The starting design is a 114-residue nanobody modelled against a PucR family transcriptional regulator from Rubrobacter, whose sequence here may be a single domain. All structures and outcomes below come from computation, and no affinity has been measured.

Target sequence: MSPEPQDLDRLLGDLGGSEVLDGFAALISPLERYDREHNSDLAKTLRVYFESNANASEAAQRLYLHRNSLNYRLLRVQSITGLDLGDPKAKLALQLGLLRATERDRANEPQHPQQVAGNGDRNSQG

Starting nanobody: QVQLVESGGGLVQVGGSLRLSCVVSGSISSIFLMGWYRQAPGKRREMVADILPGGTTDYAGSVKGRFTISRDNAKKTSYLQMNNVKPEDTGVYYCRLVSLGLYWGQGTQVTVSS

Numbering runs sequentially along each chain, without an antibody scheme. The nanobody sits on a largely helical, hydrophobic surface. In CDR1, Phe32 lies against target Leu27, Leu83, Lys89, Ala90 and Ala93, Leu33 covers Ala26 and Leu27, and Ser29 hydrogen-bonds to Lys89. In CDR2, Leu52, Pro53 and Thr56 together cover target Leu27, Pro30, Thr81 and Leu83, and Thr56 hydrogen-bonds to the Ile80 backbone. In CDR3, Val98, Leu100 and Leu102 reach target Val20, Gly23, Phe24, Lys89 and Leu92. Each variant is built on and compared with the template, the best design up to that point.

The R96I mutation, at the base of CDR3, sharply reduces predicted binding, and the variant cannot be placed reliably on the target. Nanobody Arg96 only grazes target Gly23, so its contacts do not explain the loss. It may instead support the shape of the loop.

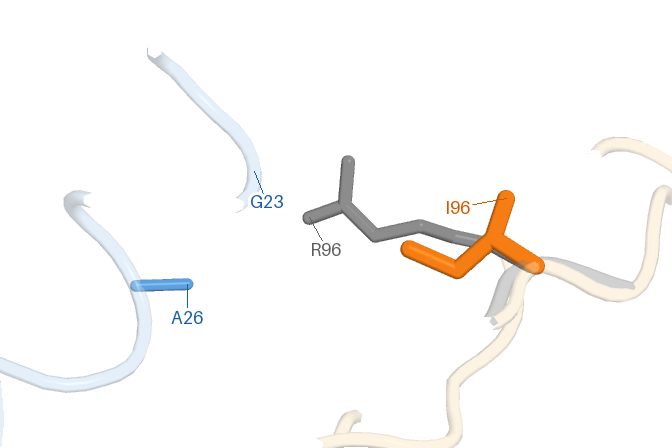
R96I laid onto the template pose near target Gly23 and Ala26, with the old side chain gray, the new one orange and target residues blue. Each close-up shows one of several predicted models, with close polar atoms joined by dashes; only those that persist from model to model count as bonds in the text.

With S99Y in CDR3, predicted binding is essentially unchanged, and the template stays. Nanobody Ser99 brushes target Phe24, whereas the tyrosine finds no consistent partner. The variant adopts a different pose, so the tie does not show that the original arrangement accommodates a ring here.

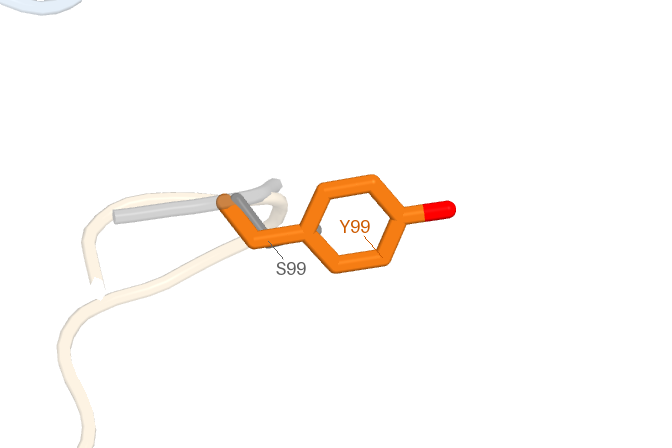
S99Y with the template laid onto the variant pose, where no target residue is near enough to draw.

F32T in CDR1 also leaves predicted binding about the same and is not retained. The broad contact of nanobody Phe32 with target Leu27, Leu83, Lys89, Ala90 and Ala93 gives way to a faint touch on Leu75 in a different pose. The ring may therefore help define where the nanobody sits, although the alternative placement fares similarly.

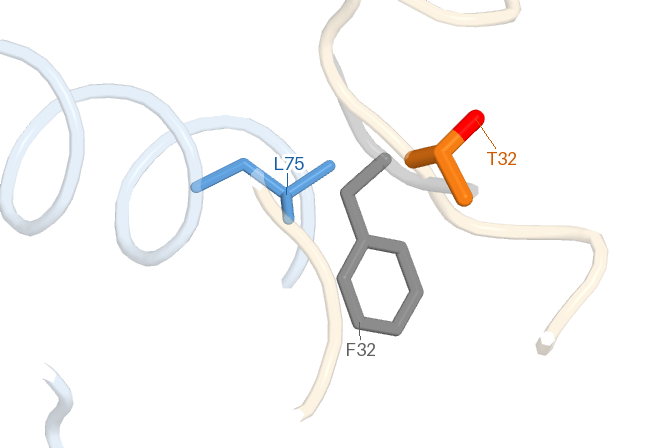
F32T near target Leu75, with the template laid onto the variant pose.

Combining D50E and G54A in CDR2 improves predicted binding, and this variant becomes the template. Nanobody position 50 only skims target Ala26 with either acid. At position 54, the glycine lightly touches target Thr81 and Gly82, and alanine extends that contact to Ser79 and Ile80. The added methyl may fit this helix end more closely, but the gain cannot be assigned to either mutation alone.

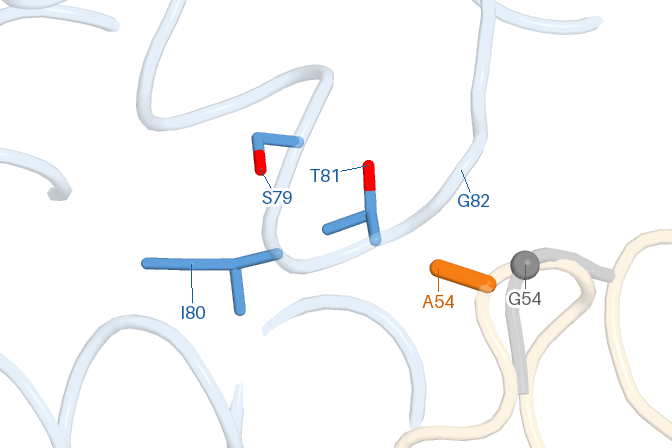
G54A beside target Ser79, Ile80, Thr81 and Gly82.

L100F in CDR3 improves predicted binding and is carried forward. The leucine rests on target Lys89 and Leu92, and phenylalanine keeps both while reaching Phe24 and Ala93. Nanobody Phe32 also gains target Phe24, suggesting that a cluster of aromatic rings fills this hydrophobic surface better. That apparently outweighs losing the Ser29 hydrogen bond to target Lys89, the Phe32 contact with Leu83 and the Leu102 contact with Val20.

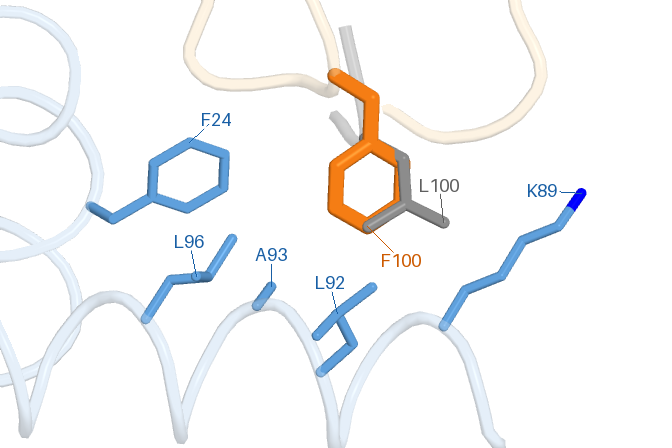
L100F among target Phe24, Lys89, Leu92, Ala93 and Leu96.

For T57D in CDR2 together with F100I in CDR3, predicted binding is greatly reduced, and no dependable pose emerges. In the template, the backbone of nanobody Thr57 hydrogen-bonds to target Arg33, while Phe100 spans Phe24, Lys89, Leu92 and Ala93. A smaller, branched isoleucine probably covers that patch less well, though the aspartate could also contribute. Both are discarded.

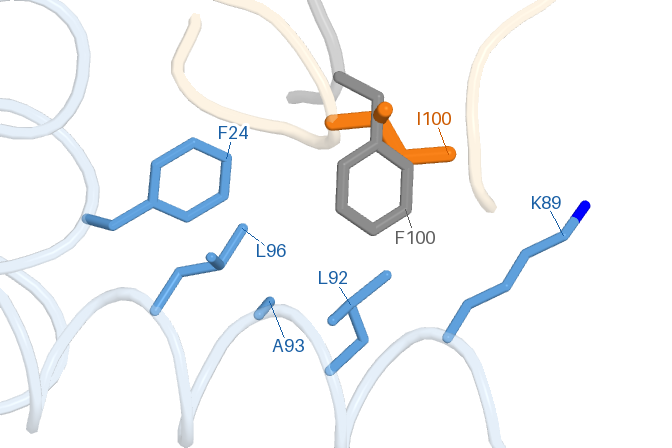
F100I laid onto the template pose near target Phe24, Lys89, Leu92 and Ala93.

L33Y in CDR1 strongly reduces predicted binding and leaves the placement uncertain. Nanobody Leu33 lies directly against target Ala26 and Leu27, on the face of a helix. A longer, rigid ring ending in a hydroxyl is plausibly too bulky for this close nonpolar contact, and leucine is kept.

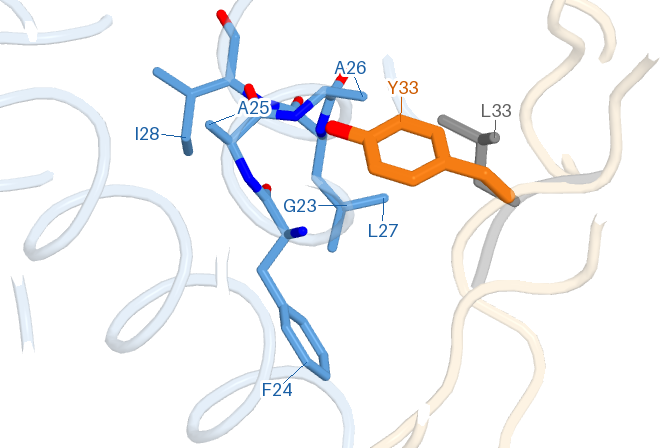
L33Y laid onto the template pose beside the target stretch from Gly23 to Ile28.

When F32V in CDR1 is paired with A54S in CDR2, predicted binding is much reduced, with no trustworthy model of the complex. Valine is presumably too short to span target Phe24, Leu27, Lys89, Ala90 and Ala93 as nanobody Phe32 does. Serine adds a hydroxyl where nanobody Ala54 now forms a main-chain hydrogen bond with the target Thr81 backbone. The effects cannot be separated, particularly as threonine at position 32 gives a tie in the starting design.

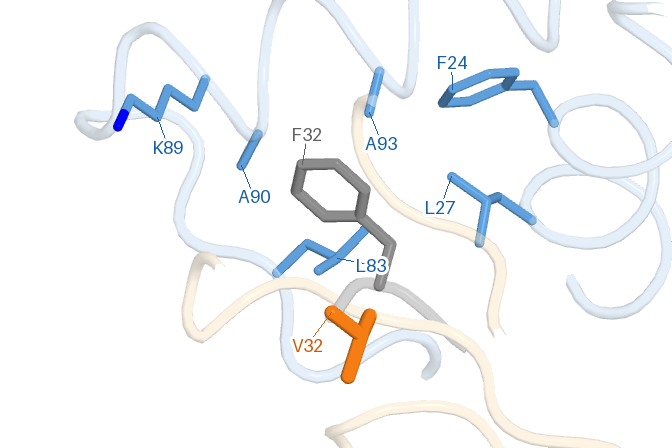
F32V laid onto the template pose among target Phe24, Leu27, Leu83, Lys89, Ala90 and Ala93.

S29Y in CDR1 with S99G in CDR3 reduces predicted binding by a wide margin. In the template, the two serines make only glancing contact with target Lys89 and Phe24, respectively. The variant docks differently, with Tyr29 lacking a stable partner and Gly99 just reaching target Leu75. Such small lost contacts hardly account for the result, and altered loop conformations are one possibility.

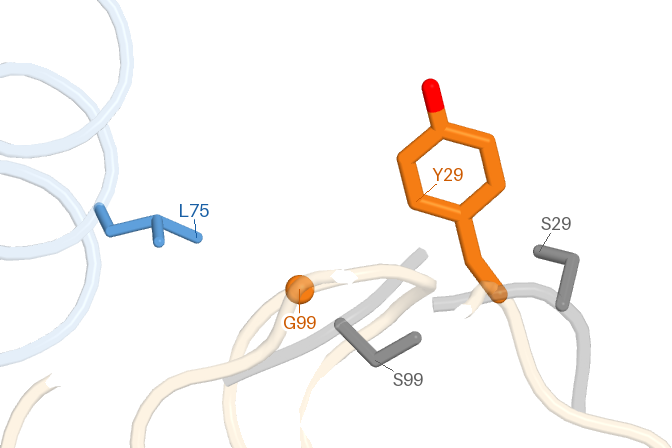
S29Y and S99G with target Leu75, the template being laid onto the variant pose.

With D58L at the end of CDR2, predicted binding is heavily reduced and the pose is unresolved. Nanobody Asp58 lies against target Arg33 and forms a salt bridge with it. Leucine has a similar shape but offers neither charge nor a hydrogen-bond acceptor, which likely leaves the arginine without a suitable side-chain partner.

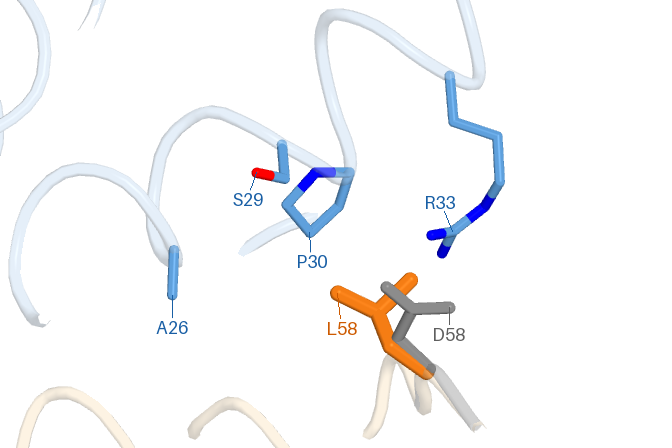
D58L laid onto the template pose near target Ala26, Ser29, Pro30 and Arg33.

A54R in CDR2 causes a large reduction in predicted binding, and the model settles on no credible placement. Nanobody Ala54 sits close enough to target Thr81 for their backbones to hydrogen-bond. Arginine could in principle make the same bond, so its long, charged side chain is the likely difficulty at such close range.

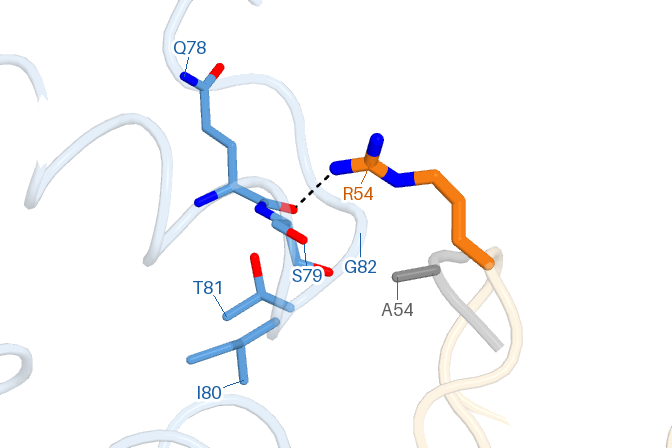
A54R beside the target segment from Gln78 to Gly82.

S29E in CDR1 combined with the CDR3 reversion F100L reduces predicted binding severely, leaving the pose in doubt. Nanobody Ser29 sits at the fringe of target Lys89, and an acid there does not rescue the variant despite the opposite charges. Leucine removes the ring that reaches target Phe24 and Ala93. The earlier single mutation suggests that this costs something, but glutamate may share in the loss.

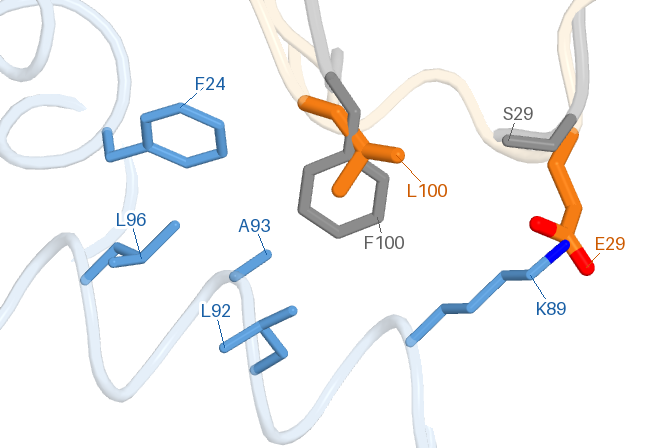
F100L and S29E laid onto the template pose near target Phe24, Lys89, Leu92 and Ala93.

After E50I at the start of CDR2, predicted binding is roughly unchanged, so glutamate remains. Isoleucine turns a marginal contact with target Ala26 into firmer packing, and nanobody framework residue Arg44 gains a salt bridge to target Glu19. However, nanobody Leu52 loses its contact with target Leu27, and these changes may cancel.

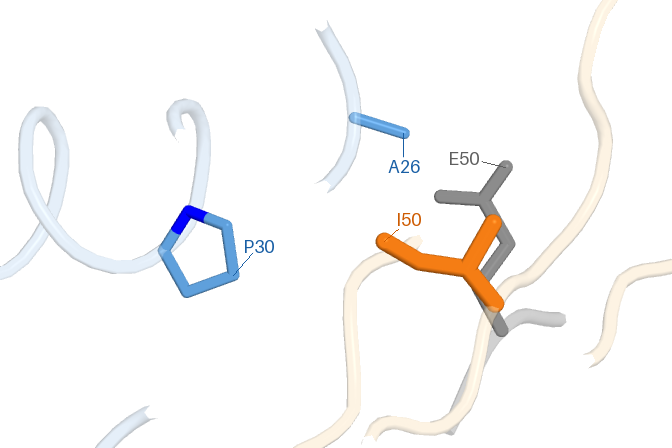
E50I beside target Ala26 and Pro30.

D58T in CDR2 improves predicted binding and enters the template. The aspartate's salt bridge and packing with target Arg33 are replaced by a hydrogen bond to the same residue. Together with the leucine variant, this suggests that nanobody position 58 needs a polar group but not a charge. Threonine may be less costly to shield from water, although the contacts alone do not explain its advantage.

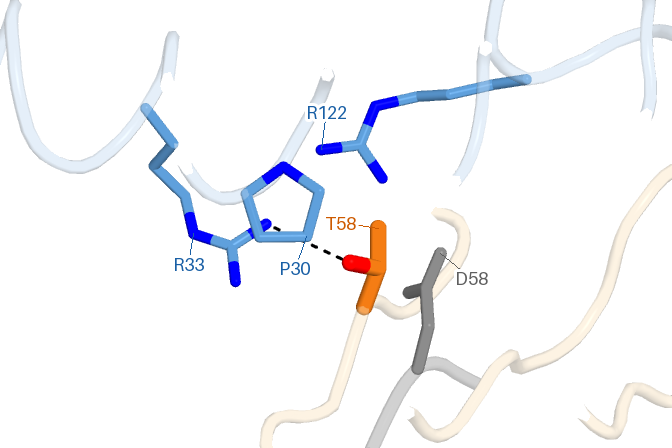
D58T with target Pro30, Arg33 and Arg122.

T56S in CDR2 together with F100L in CDR3 greatly reduces predicted binding. The pose shifts, and Ser56 keeps target Pro30 but loses the threonine's packing and hydrogen bond with Ile80. Leu100 keeps target Lys89 and Leu92 but not Phe24. Nanobody Phe32 also leaves Phe24, and the backbone bond between nanobody Ala54 and target Thr81 disappears. New contacts from Phe32 to target Leu83 and from Leu102 to Phe24 do not compensate. Both loops seem to loosen, with neither mutation separable as the cause.

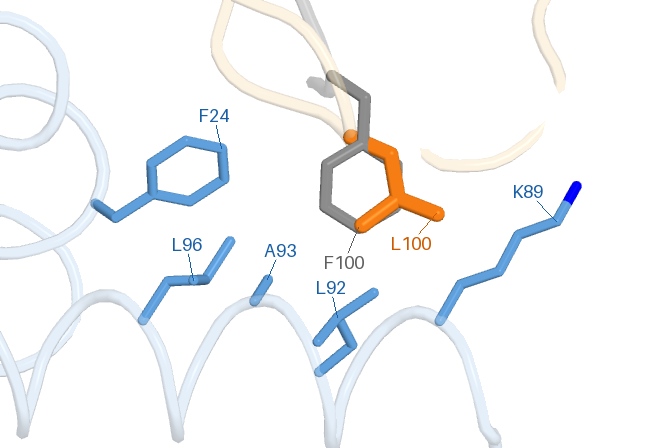
F100L among target Phe24, Lys89, Leu92, Ala93 and Leu96.

With R96T and V98H, both in CDR3, predicted binding is again far reduced, and no reliable complex is obtained. Nanobody Val98 fits against target Gly23 and Phe24, where a larger, more polar histidine may be awkward. Arg96 is only at the margin of Gly23, but its earlier replacement is damaging on its own, so either mutation could be responsible.

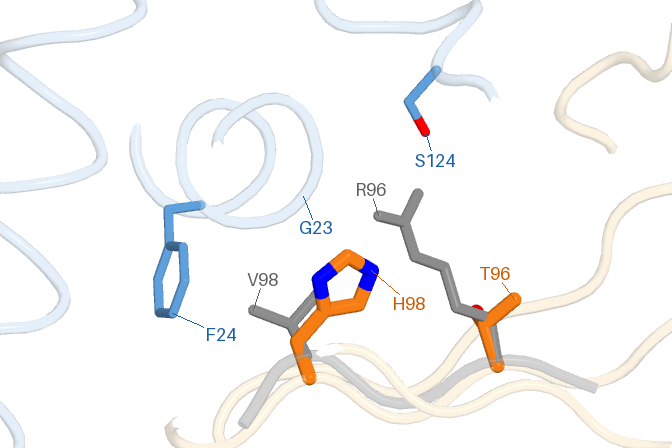
V98H and R96T laid onto the template pose near target Gly23, Phe24 and Ser124.

S30N in CDR1 leaves predicted binding effectively unchanged and is not adopted. The serine hardly reaches target Lys89, while the longer asparagine rests against it. Added contact with a flexible lysine at the edge of the site appears to be worth little.

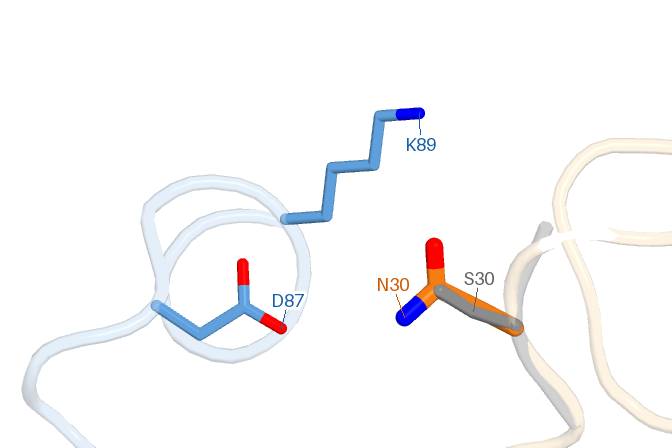
S30N near target Asp87 and Lys89.

For T57V in CDR2, predicted binding is likewise about unchanged, and threonine stays. Nanobody position 57 hydrogen-bonds to target Arg33 through its backbone in both designs. Valine preserves the branched shape of threonine, and the missing hydroxyl appears dispensable.

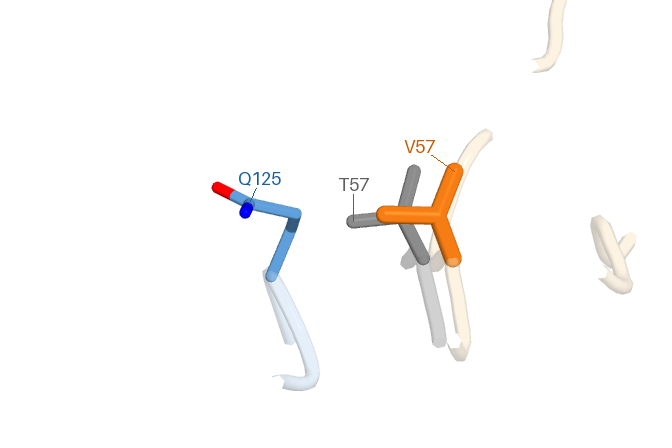
T57V with target Gln125.

F32Y in CDR1 reduces predicted binding, so phenylalanine is retained. In a shifted pose, tyrosine keeps target Leu27, Ala90 and Ala93, gains Leu83 and hydrogen-bonds to the Lys89 backbone, but it loses packing on Phe24 and Lys89. The new bond seemingly does not repay moving the ring away from target Phe24.

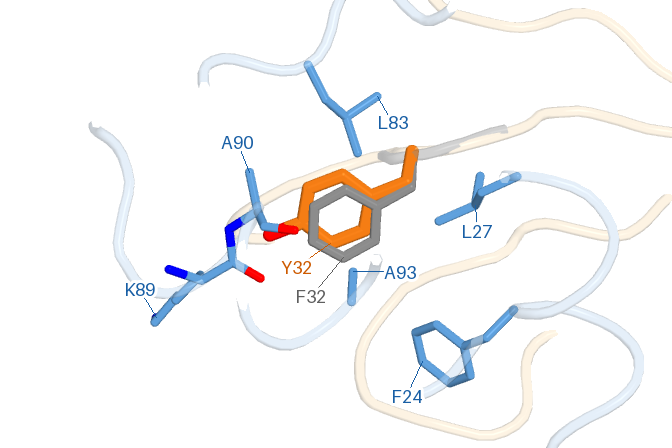
F32Y among target Phe24, Leu27, Leu83, Lys89, Ala90 and Ala93.

The best design overall carries D50E, G54A, D58T and L100F. Its predicted binding is greatly improved over the start, and its interface is modelled with confidence.

Final nanobody: QVQLVESGGGLVQVGGSLRLSCVVSGSISSIFLMGWYRQAPGKRREMVAEILPAGTTTYAGSVKGRFTISRDNAKKTSYLQMNNVKPEDTGVYYCRLVSFGLYWGQGTQVTVSS

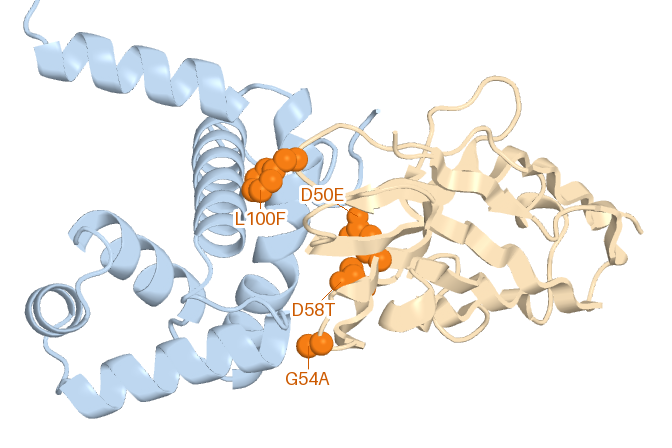
The whole final complex, with the target pale blue, the nanobody pale orange and the side chains that differ from the start as orange spheres.

For this target, the predictions favor a closely fitted hydrophobic center. Phenylalanines at nanobody positions 32 and 100 both meet target Phe24 and Lys89, the first extending to Leu27, Ala90 and Ala93 and the second to Leu92. Leu33 and Val98 supply compact aliphatic contacts with the helix running through target Gly23 to Leu27. Leu52, Pro53 and Leu102 extend the nonpolar surface, although they are never varied.

Along CDR2, the predictions favor small side chains and hydrogen bonds: Ala54 against the target Thr81 backbone, Thr56 against Ile80, and the position 57 backbone and a neutral, polar Thr58 against Arg33. Conservative changes at nanobody positions 30 and 57, and isoleucine at 50, make little difference. The computed results argue against tyrosine at 32 or 33, arginine at 54, leucine at 58, a smaller aliphatic residue at 100, and replacing Arg96 despite its minimal contact with the target.